Student: The target is a ProQ/FinO domain-containing protein: MANSCHVIAPEQTSVKVTKVSLHQSFSRVCKQWPELWPEWKRRRFRPVIHGIADKMHKHVKANPGELLTHADIARVMRFVTGQLSYLEQITEGADRYDLDGRPAGKATAKEEAYSRQRIAEINERIARKQDKGGGQGSGQNS

The starting nanobody is: QVQLVESGGGLVQAGGSLRLSCAASGSTSGIDLMGWYRQAPGKQRELVAAIFDDGTINYADSVKGRFTLSRDNAKNTVYLQMNSLKPEDTAVYYCNVYVGGEYWGQGTQVTVSS

Modelled complex:
């Protein structure tokens, strides 16, 4: 066994999971897949297919010279799927979109039920102290 | 857990100015973004402006050049300076903060009379 190979690892902490801003992570993801969330700057995110993050990660693995990282993907996906406005779209039969912005799946009744649970958790965290002034609830999209 | 307190709304004539503020308190370590949405009667809630953890600011097209978002990191407070107000800016304005989860304020009414 003669080949000792000093592999790359030594020089890098190159993917040191250096924290980048959320905006920068979105810019990288949406530049790579511009049809996925064309209105991401307005924080409008249509639902995505199951396994979409795996497809994004495969791209990063295949393209190590690009700025987009696995951490960018994880951060963006966590942000998007944790938002009230995203969860409200997950109703039985709603379209789920692929990386090219095409409908490629449907939300199920189980997914809707899970989404409703998450919405309830978010609503409990919302400061809802406007009950006094006869004003209706804040007009939330749910 | 995070609490949001909005202030600064009210009634103003067209062409006037208002300044909204939103102070976040509680478990505010690591805020990823803060900003404002608004909802006019009969309309969907829409983004007005948001500032990210790196200071990048996104504005809705309808308010660019008239509204300025700024942040005081020491106070975890965001301010929305609204100039050249128009009747179509009439809405309830909601503070929105993302820190490990999404949080919303109670809303503050802005009314712009002609």
């Amino acid at each position: 066994m003669a080949n000792s190979c000093h592999v790359i690892a030594p020089e890098q902490t190159s993917v040191k999971v250096t924290k980048v801003s959320l905006h920068q992570s979105f810019s990288r993801v949406c530049k790579q897949w511009p049809e996925l969330w064309p209105e991401w700057k307005r924080r409008r995110f249509r639902p995505v297919i199951h396994g979409i993050a795996d497809k994004m990660h495969k791209h990063v693995k295949a393209n190590p010279g690009e700025l987009l990282t696995h951490a960018d993907i994880a951060r963006v996906m966590r942000f998007v799927t944790g938002q009230l406005s995203y969860l409200e779209q997950i109703t039985e039969g709603a379209d789920r979109y692929d990386l090219d912005g095409r409908p490629a799946g449907k939300a199920t009744a189980k997914e809707e039920a899970y989404s409703r649970q998450r919405i309830a958790e978010i609503n409990e965290r919302i400061a809802r102290k406007q009950d006094k002034g006869g004003g209706q609830g804040s007009g939330q999209n749910s | 857990q995070v609490q949001l307190v909005e202030s600064g709304g009210g009634l103003v004539q067209a062409g006037g100015s208002l300044r909204l503020s939103c102070a976040a308190s509680g478990s505010t370590s690591g805020i990823d973004l803060m900003g404002w949405y608004r909802q006019a009667p009969g309309k969907q809630r829409e983004l007005v402006a948001a500032i990210f953890d790196d200071g990048t600011i996104n504005y809705a097209d309808s308010v660019k050049g008239r509204f300025t978002l700024s942040r005081d990191n020491a106070k975890n407070t965001v301010y929305l300076q609204m100039n050249s107000l128009k009747p179509e800016d009439t809405a309830v304005y909601y503070c929105n903060v993302y820190v490990g989860g999404e949080y919303w304020g109670q809303g503050t009414q802005v009314t712009v009379s002609s």

Tutor: All structures and outcomes here are computed predictions, untested by experiment.

Student: Numbering sequentially along each chain, the first mutant has D32E and Y98E. The binder's Asp32, in CDR1, rests on target Leu22, and its Tyr98, in CDR3, on target Phe79. Is it predicted to be a stronger binder than the start, or a weaker one?

Tutor: A far weaker one, with no reliable pose. Glutamate's length may put its charge in an awkward spot at either site, but the two mutations can't be separated. The start remains our baseline.

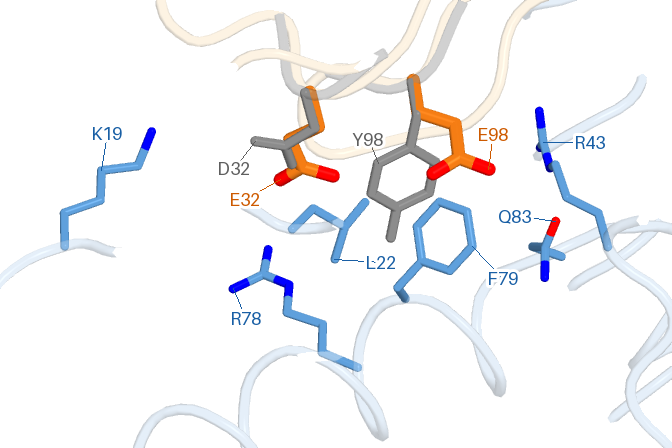
D32E and Y98E overlaid on the baseline pose near target Leu22 and Phe79, with old side chains gray, new ones orange and target residues blue. In every panel, a dashed line is a polar contact in that particular model; only those that persist from model to model count as bonds in the text.

Student: The binder's Phe52, in CDR2, lies against target Leu22 and His23. Weaker or stronger in the model: F52Q?

Tutor: Much weaker, and the binder can't be placed with confidence. Polar glutamine probably can't replace the ring's broad nonpolar surface.

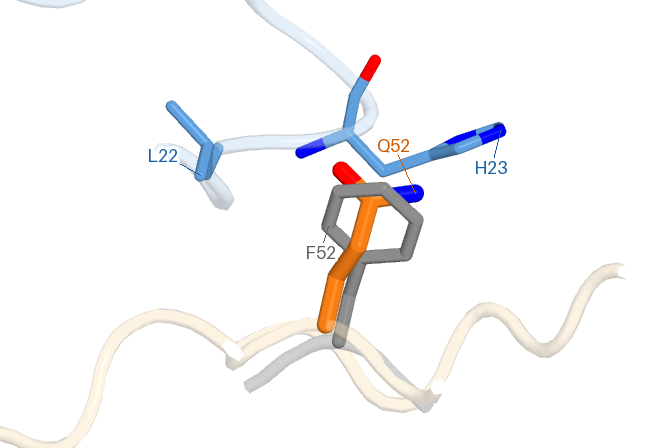
F52Q overlaid on the baseline pose beside target Leu22 and His23.

Student: Asn96, in CDR3, hydrogen-bonds to target Arg43. Is the N96G mutant expected to bind less or more avidly than the baseline?

Tutor: Far less avidly, with no dependable pose. Glycine has no side chain to offer the arginine, and it may also loosen the loop.

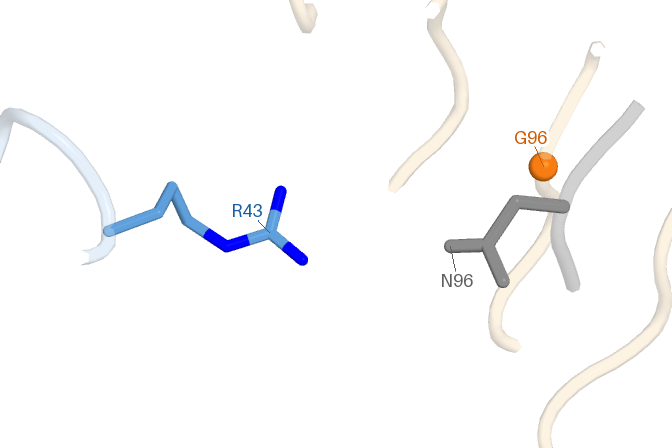
N96G beside target Arg43.

Student: Binder Phe52 covers target Leu22 and His23, while Gly100, in CDR3, only grazes target Arg78. Do F52M and G100N enhance predicted binding?

Tutor: No, they reduce it. The pose moves, and Met52 keeps target His23 but loses Leu22, while Asn100 stays peripheral. Lost nonpolar contact is a plausible cause, though neither mutation is isolated.

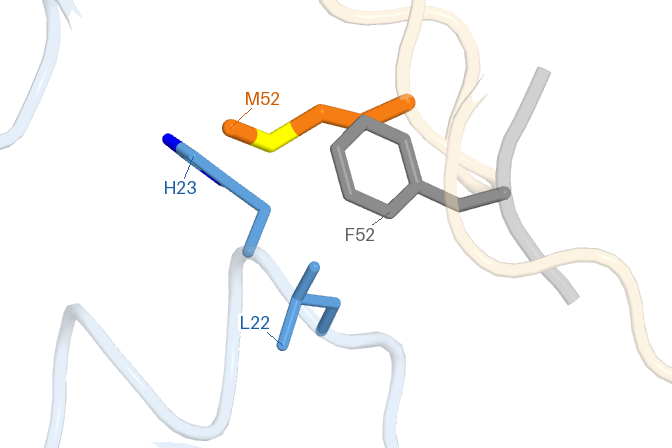
F52M beside target Leu22 and His23.

Student: Leu33, in CDR1, touches target Arg43 and Phe79, and Thr56, in CDR2, touches target His23. Do L33Q and T56S make a stronger predicted binder, or a weaker one?

Tutor: A much weaker one, without a trustworthy pose. Both mutations remove nonpolar surface, so either could be responsible.

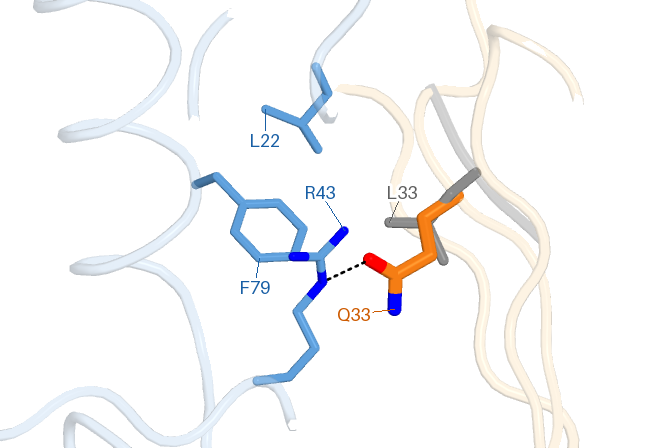
L33Q among target Leu22, Arg43 and Phe79.

Student: Back to binder Asn96 and its hydrogen bond to target Arg43. Weaker or stronger in the prediction: N96D?

Tutor: Neither; it is about the same, so the baseline stands. Asp96 forms a salt bridge with that arginine, and binder Tyr98 gains a hydrogen bond to target Arg78's backbone. The cost of taking a charge out of water may offset these gains.

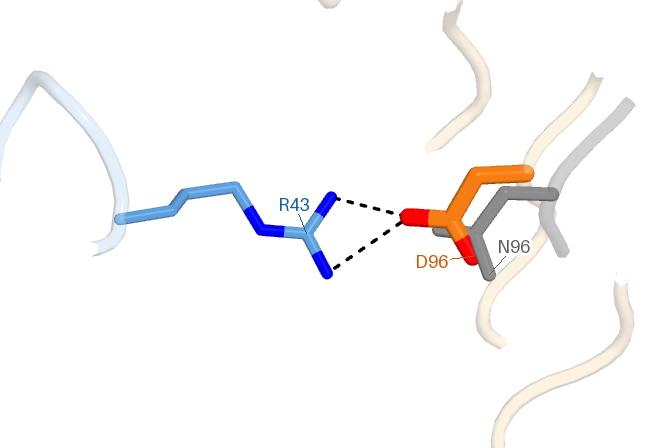
N96D beside target Arg43.

Student: Now F52W and N58W, both in CDR2. Phe52 sits on target Leu22 and His23, while Asn58 just brushes target His23 and Lys41. Is this mutant modelled to bind less or more avidly?

Tutor: More avidly, and it becomes the baseline. In a shifted pose, Trp52 keeps both contacts and adds target Phe26, and Trp58 lies on target Arg42. Binder Asp54 switches from target Ser21 to His23, and binder Tyr94 meets target Ile126. The larger ring at 52 probably fills its patch better, but either tryptophan could contribute.

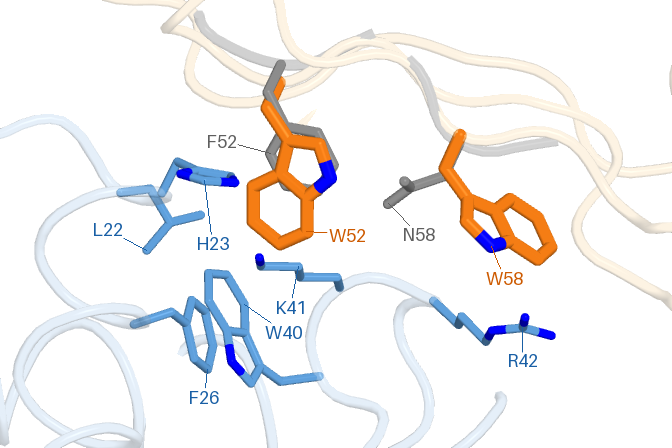
F52W and N58W near target Leu22, His23, Phe26 and Arg42, with the old binder overlaid on the new pose.

Student: Binder Asp32 now touches target Leu22 and forms a salt bridge with target Arg75, and binder Asn96 still bonds to target Arg43. Do D32S and N96Q enhance computed binding?

Tutor: No, they reduce it sharply, leaving no credible pose. Serine offers target Leu22 less surface, and glutamine may be too long to meet Arg43 properly; either could matter.

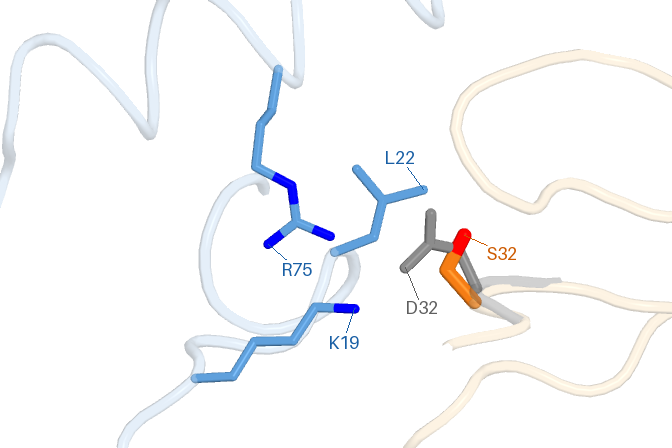
D32S overlaid on the baseline pose near target Lys19, Leu22 and Arg75.

Student: Binder Leu33 lies against target Arg43 and Phe79. Which better describes L33I in the model: a stronger binder than the baseline, or a weaker one?

Tutor: A stronger one, so Ile33 joins the two tryptophans in the baseline. It touches the same residues, and binder Asp32 loses its salt bridge to target Arg75, so the contacts don't explain the gain. Branching nearer the backbone may simply fit better.

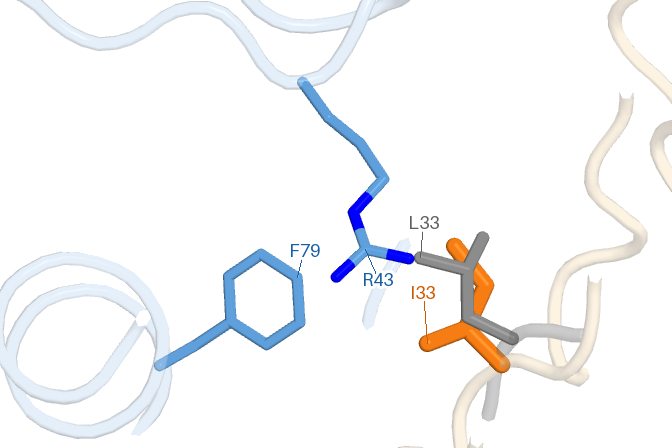
L33I beside target Arg43 and Phe79.

Student: Asp53, in CDR2, touches target Ser21 and Leu22 and hydrogen-bonds to the target backbone at Leu22 and His23. Binder Asn96 bonds to target Arg43. Weaker or stronger, as computed: D53E with N96G?

Tutor: Far weaker, and no pose is convincing. N96G is already very damaging alone in the starting design, so this says little about the longer acid at 53.

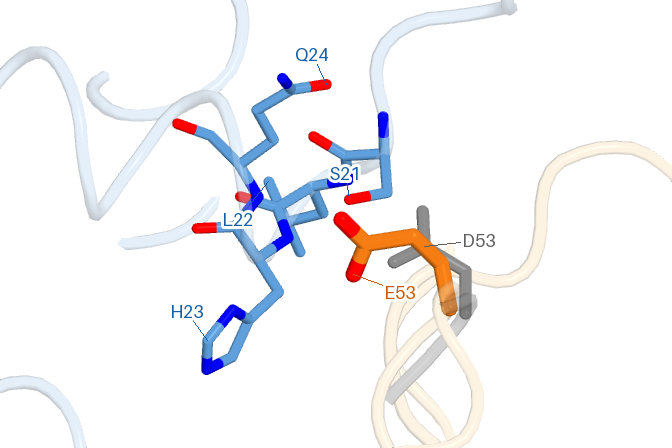
D53E overlaid on the baseline pose near target Ser21, Leu22 and His23.

Student: Binder Asp32 still leans on target Leu22. With D32I, is predicted binding less or more avid?

Tutor: About equally avid, so Asp32 stays. Ile32 keeps that contact as the pose shifts. Binder Leu4 and Trp104 reach target Ala127, and binder Leu47 reaches target Arg42, but binder Ile33 and Gln106 lose target Arg43 and Gln130, respectively. The gains and losses may roughly cancel.

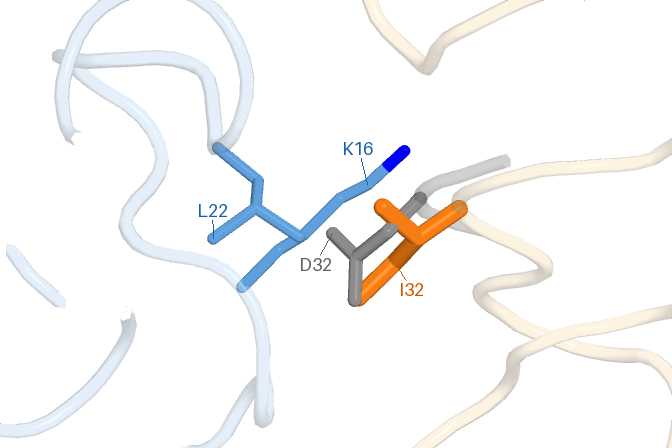
D32I near target Lys16 and Leu22.

Student: Binder Asp53 holds the target backbone at Leu22 and His23, while binder Tyr98 rests on target Phe79 and hydrogen-bonds to its backbone. Do D53P and Y98L enhance modelled binding?

Tutor: No, they greatly reduce it, and the binder's placement becomes uncertain. Neither new side chain can hydrogen-bond, and proline may also distort CDR2, but the blame can't be divided.

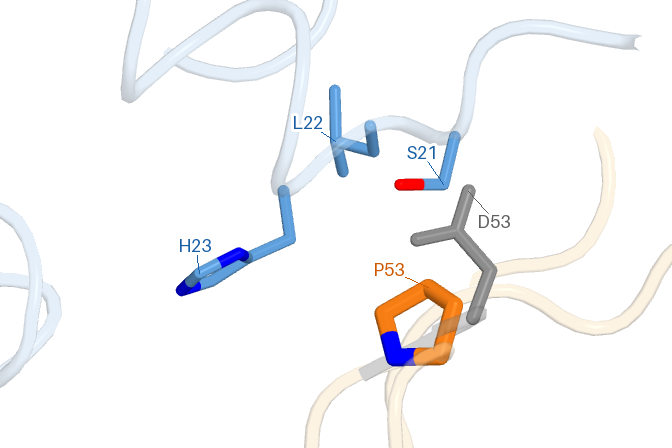
D53P beside target Ser21, Leu22 and His23.

Student: Binder Trp58 lies on target Arg42. Does reverting it with W58N give a stronger predicted binder, or a weaker one?

Tutor: Neither; it is essentially equivalent, and the baseline keeps Trp58. Asn58 touches target Lys41, while binder Leu47 and Asp61 take up target Arg42, the latter through a salt bridge. This suggests that Trp52 supplies most of the tryptophan pair's benefit.

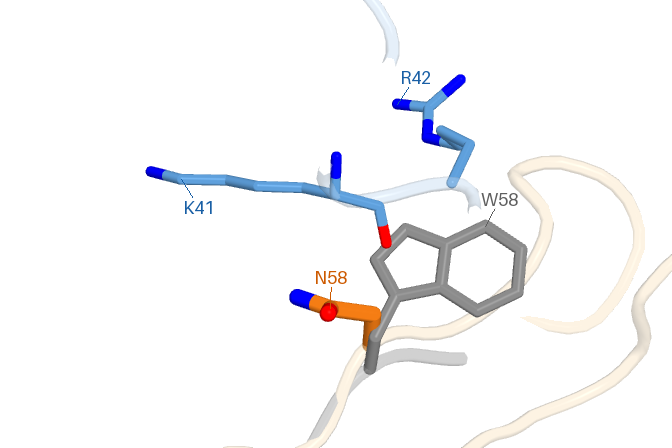
W58N beside target Lys41 and Arg42.

Student: Binder Asn96 bonds to target Arg43, and binder Tyr98 engages target Phe79. Weaker or stronger in the prediction: N96W with Y98L?

Tutor: Far weaker, with no settled pose. Tryptophan may crowd the arginine, and leucine has no polar group for hydrogen bonding, but their separate effects are unknown.

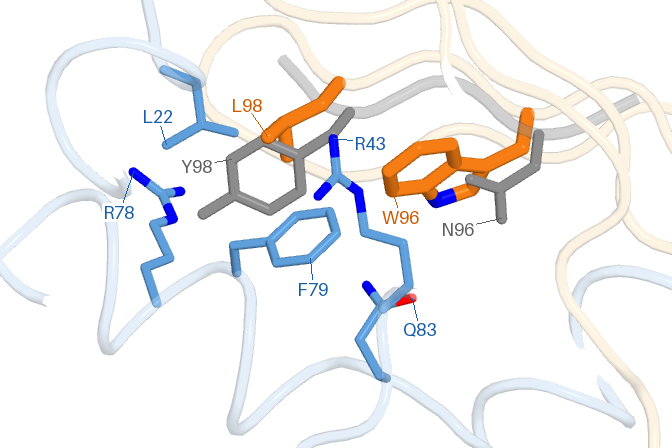
N96W and Y98L near target Arg43, Phe79 and Gln83.

Student: Asp54, in CDR2, touches and hydrogen-bonds to target His23, while Tyr103, in CDR3, has no lasting contact with the target. Is the mutant with D54Q and Y103L expected to bind less or more avidly?

Tutor: Less avidly. Gln54 keeps the His23 contacts, and Leu103 only skims target Gln136. As the pose moves, binder Tyr98 gains target Leu22, but binder Asp53 slips off target Ser21, and Tyr37, in the binder's framework, loses both its hydrogen bond and its contact with target Arg43. That looser hold on the arginine may be the cost, whichever mutation causes it.

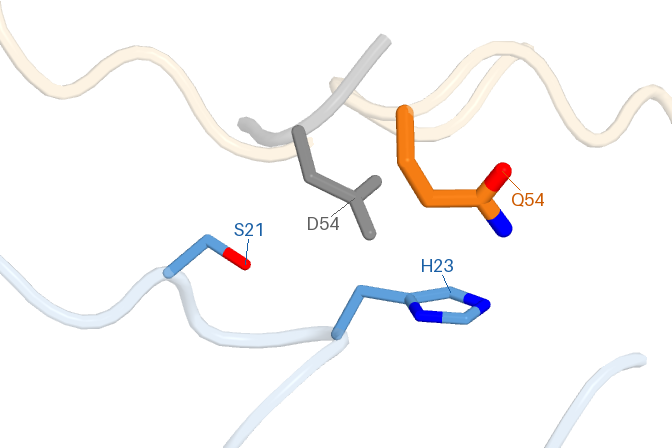
D54Q beside target Ser21 and His23.

Student: Binder Ile33 sits against target Arg43 and Phe79, and binder Tyr103 still lacks a regular partner. Do I33Y and Y103W enhance predicted binding?

Tutor: No, they reduce it. Tyr33 keeps both neighbours, and Trp103 reaches target Arg125. In the altered pose, binder Trp52, Asp53 and Asp54 gain target Phe79, Arg75 and Ser21, respectively, yet hydrogen bonds vanish from binder Tyr37 to target Arg43 and from binder Gln106 to target Gln130. A bulky ring at 33 may disturb the arginine's surroundings, though Trp103 could also be responsible.

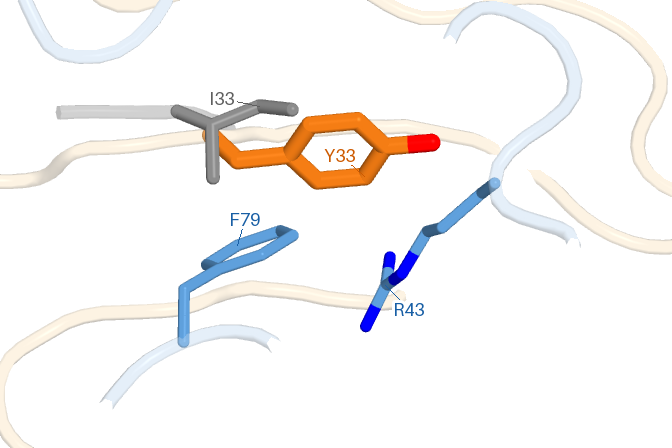
I33Y beside target Arg43 and Phe79.

Student: Binder Trp58 rests on target Arg42, and binder Tyr98 touches target Phe79 and bonds to its backbone. Do W58E and Y98D make a stronger computed binder, or a weaker one?

Tutor: A stronger one, and both enter the baseline. With the pose adjusted, Glu58 hydrogen-bonds to target His23 and touches Lys41, while Asp98 stays on target Phe79 and bonds to Gln83. Binder Leu47 and Asp61 regain target Arg42, binder Asp54 moves its hydrogen bond from target His23 to Ser21, and binder Gln106 loses its bond to target Gln130. The acids probably suit this positively charged surface, though neither is tested alone.

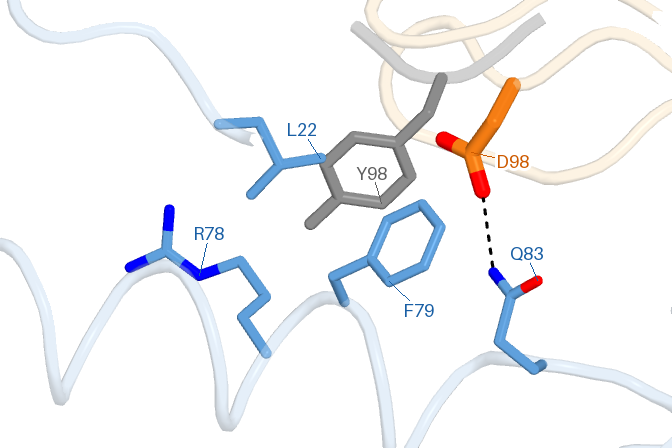
Y98D near target Arg78, Phe79 and Gln83.

Student: Which design comes out best overall?

Tutor: That one, which differs from the start by L33I, F52W, N58E and Y98D. It is predicted to bind far better than the start, with a confidently modelled interface. Its sequence is: QVQLVESGGGLVQAGGSLRLSCAASGSTSGIDIMGWYRQAPGKQRELVAAIWDDGTIEYADSVKGRFTLSRDNAKNTVYLQMNSLKPEDTAVYYCNVDVGGEYWGQGTQVTVSS

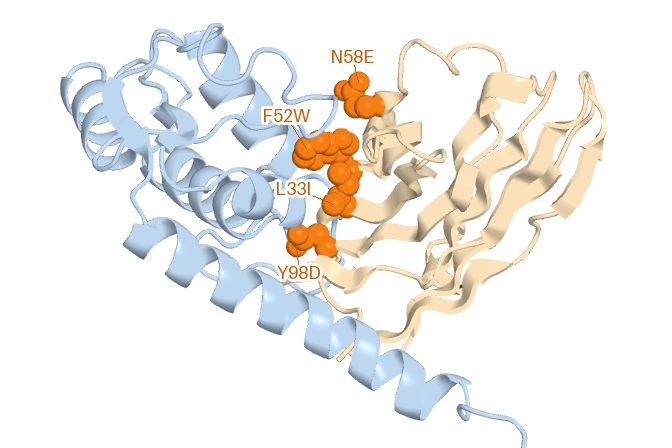
The final complex, with the target pale blue, the binder pale orange and side chains that differ from the start as orange spheres.

Student: So what does this target want from a binder?

Tutor: The predictions favor surrounding target Arg43 with hydrogen bonds from binder Tyr37 and Asn96, a salt bridge from Glu102, and a compact nonpolar residue at 33, preferably isoleucine. Position 96 seems to need a short polar side chain, asparagine or aspartate. They also favor a large aromatic at 52 against target Leu22, His23, Phe26 and Trp40, with binder Asp53 holding the nearby target backbone. Glutamate at 58 and aspartate at 98 work well together, and 32 accepts aspartate or isoleucine.

They argue most clearly against glutamine at 52 and glycine at 96. Longer residues at 96, glutamine or tyrosine at 33, replacements for Asp53, and leucine or glutamate at 98 also look risky, but that evidence comes only from paired mutations.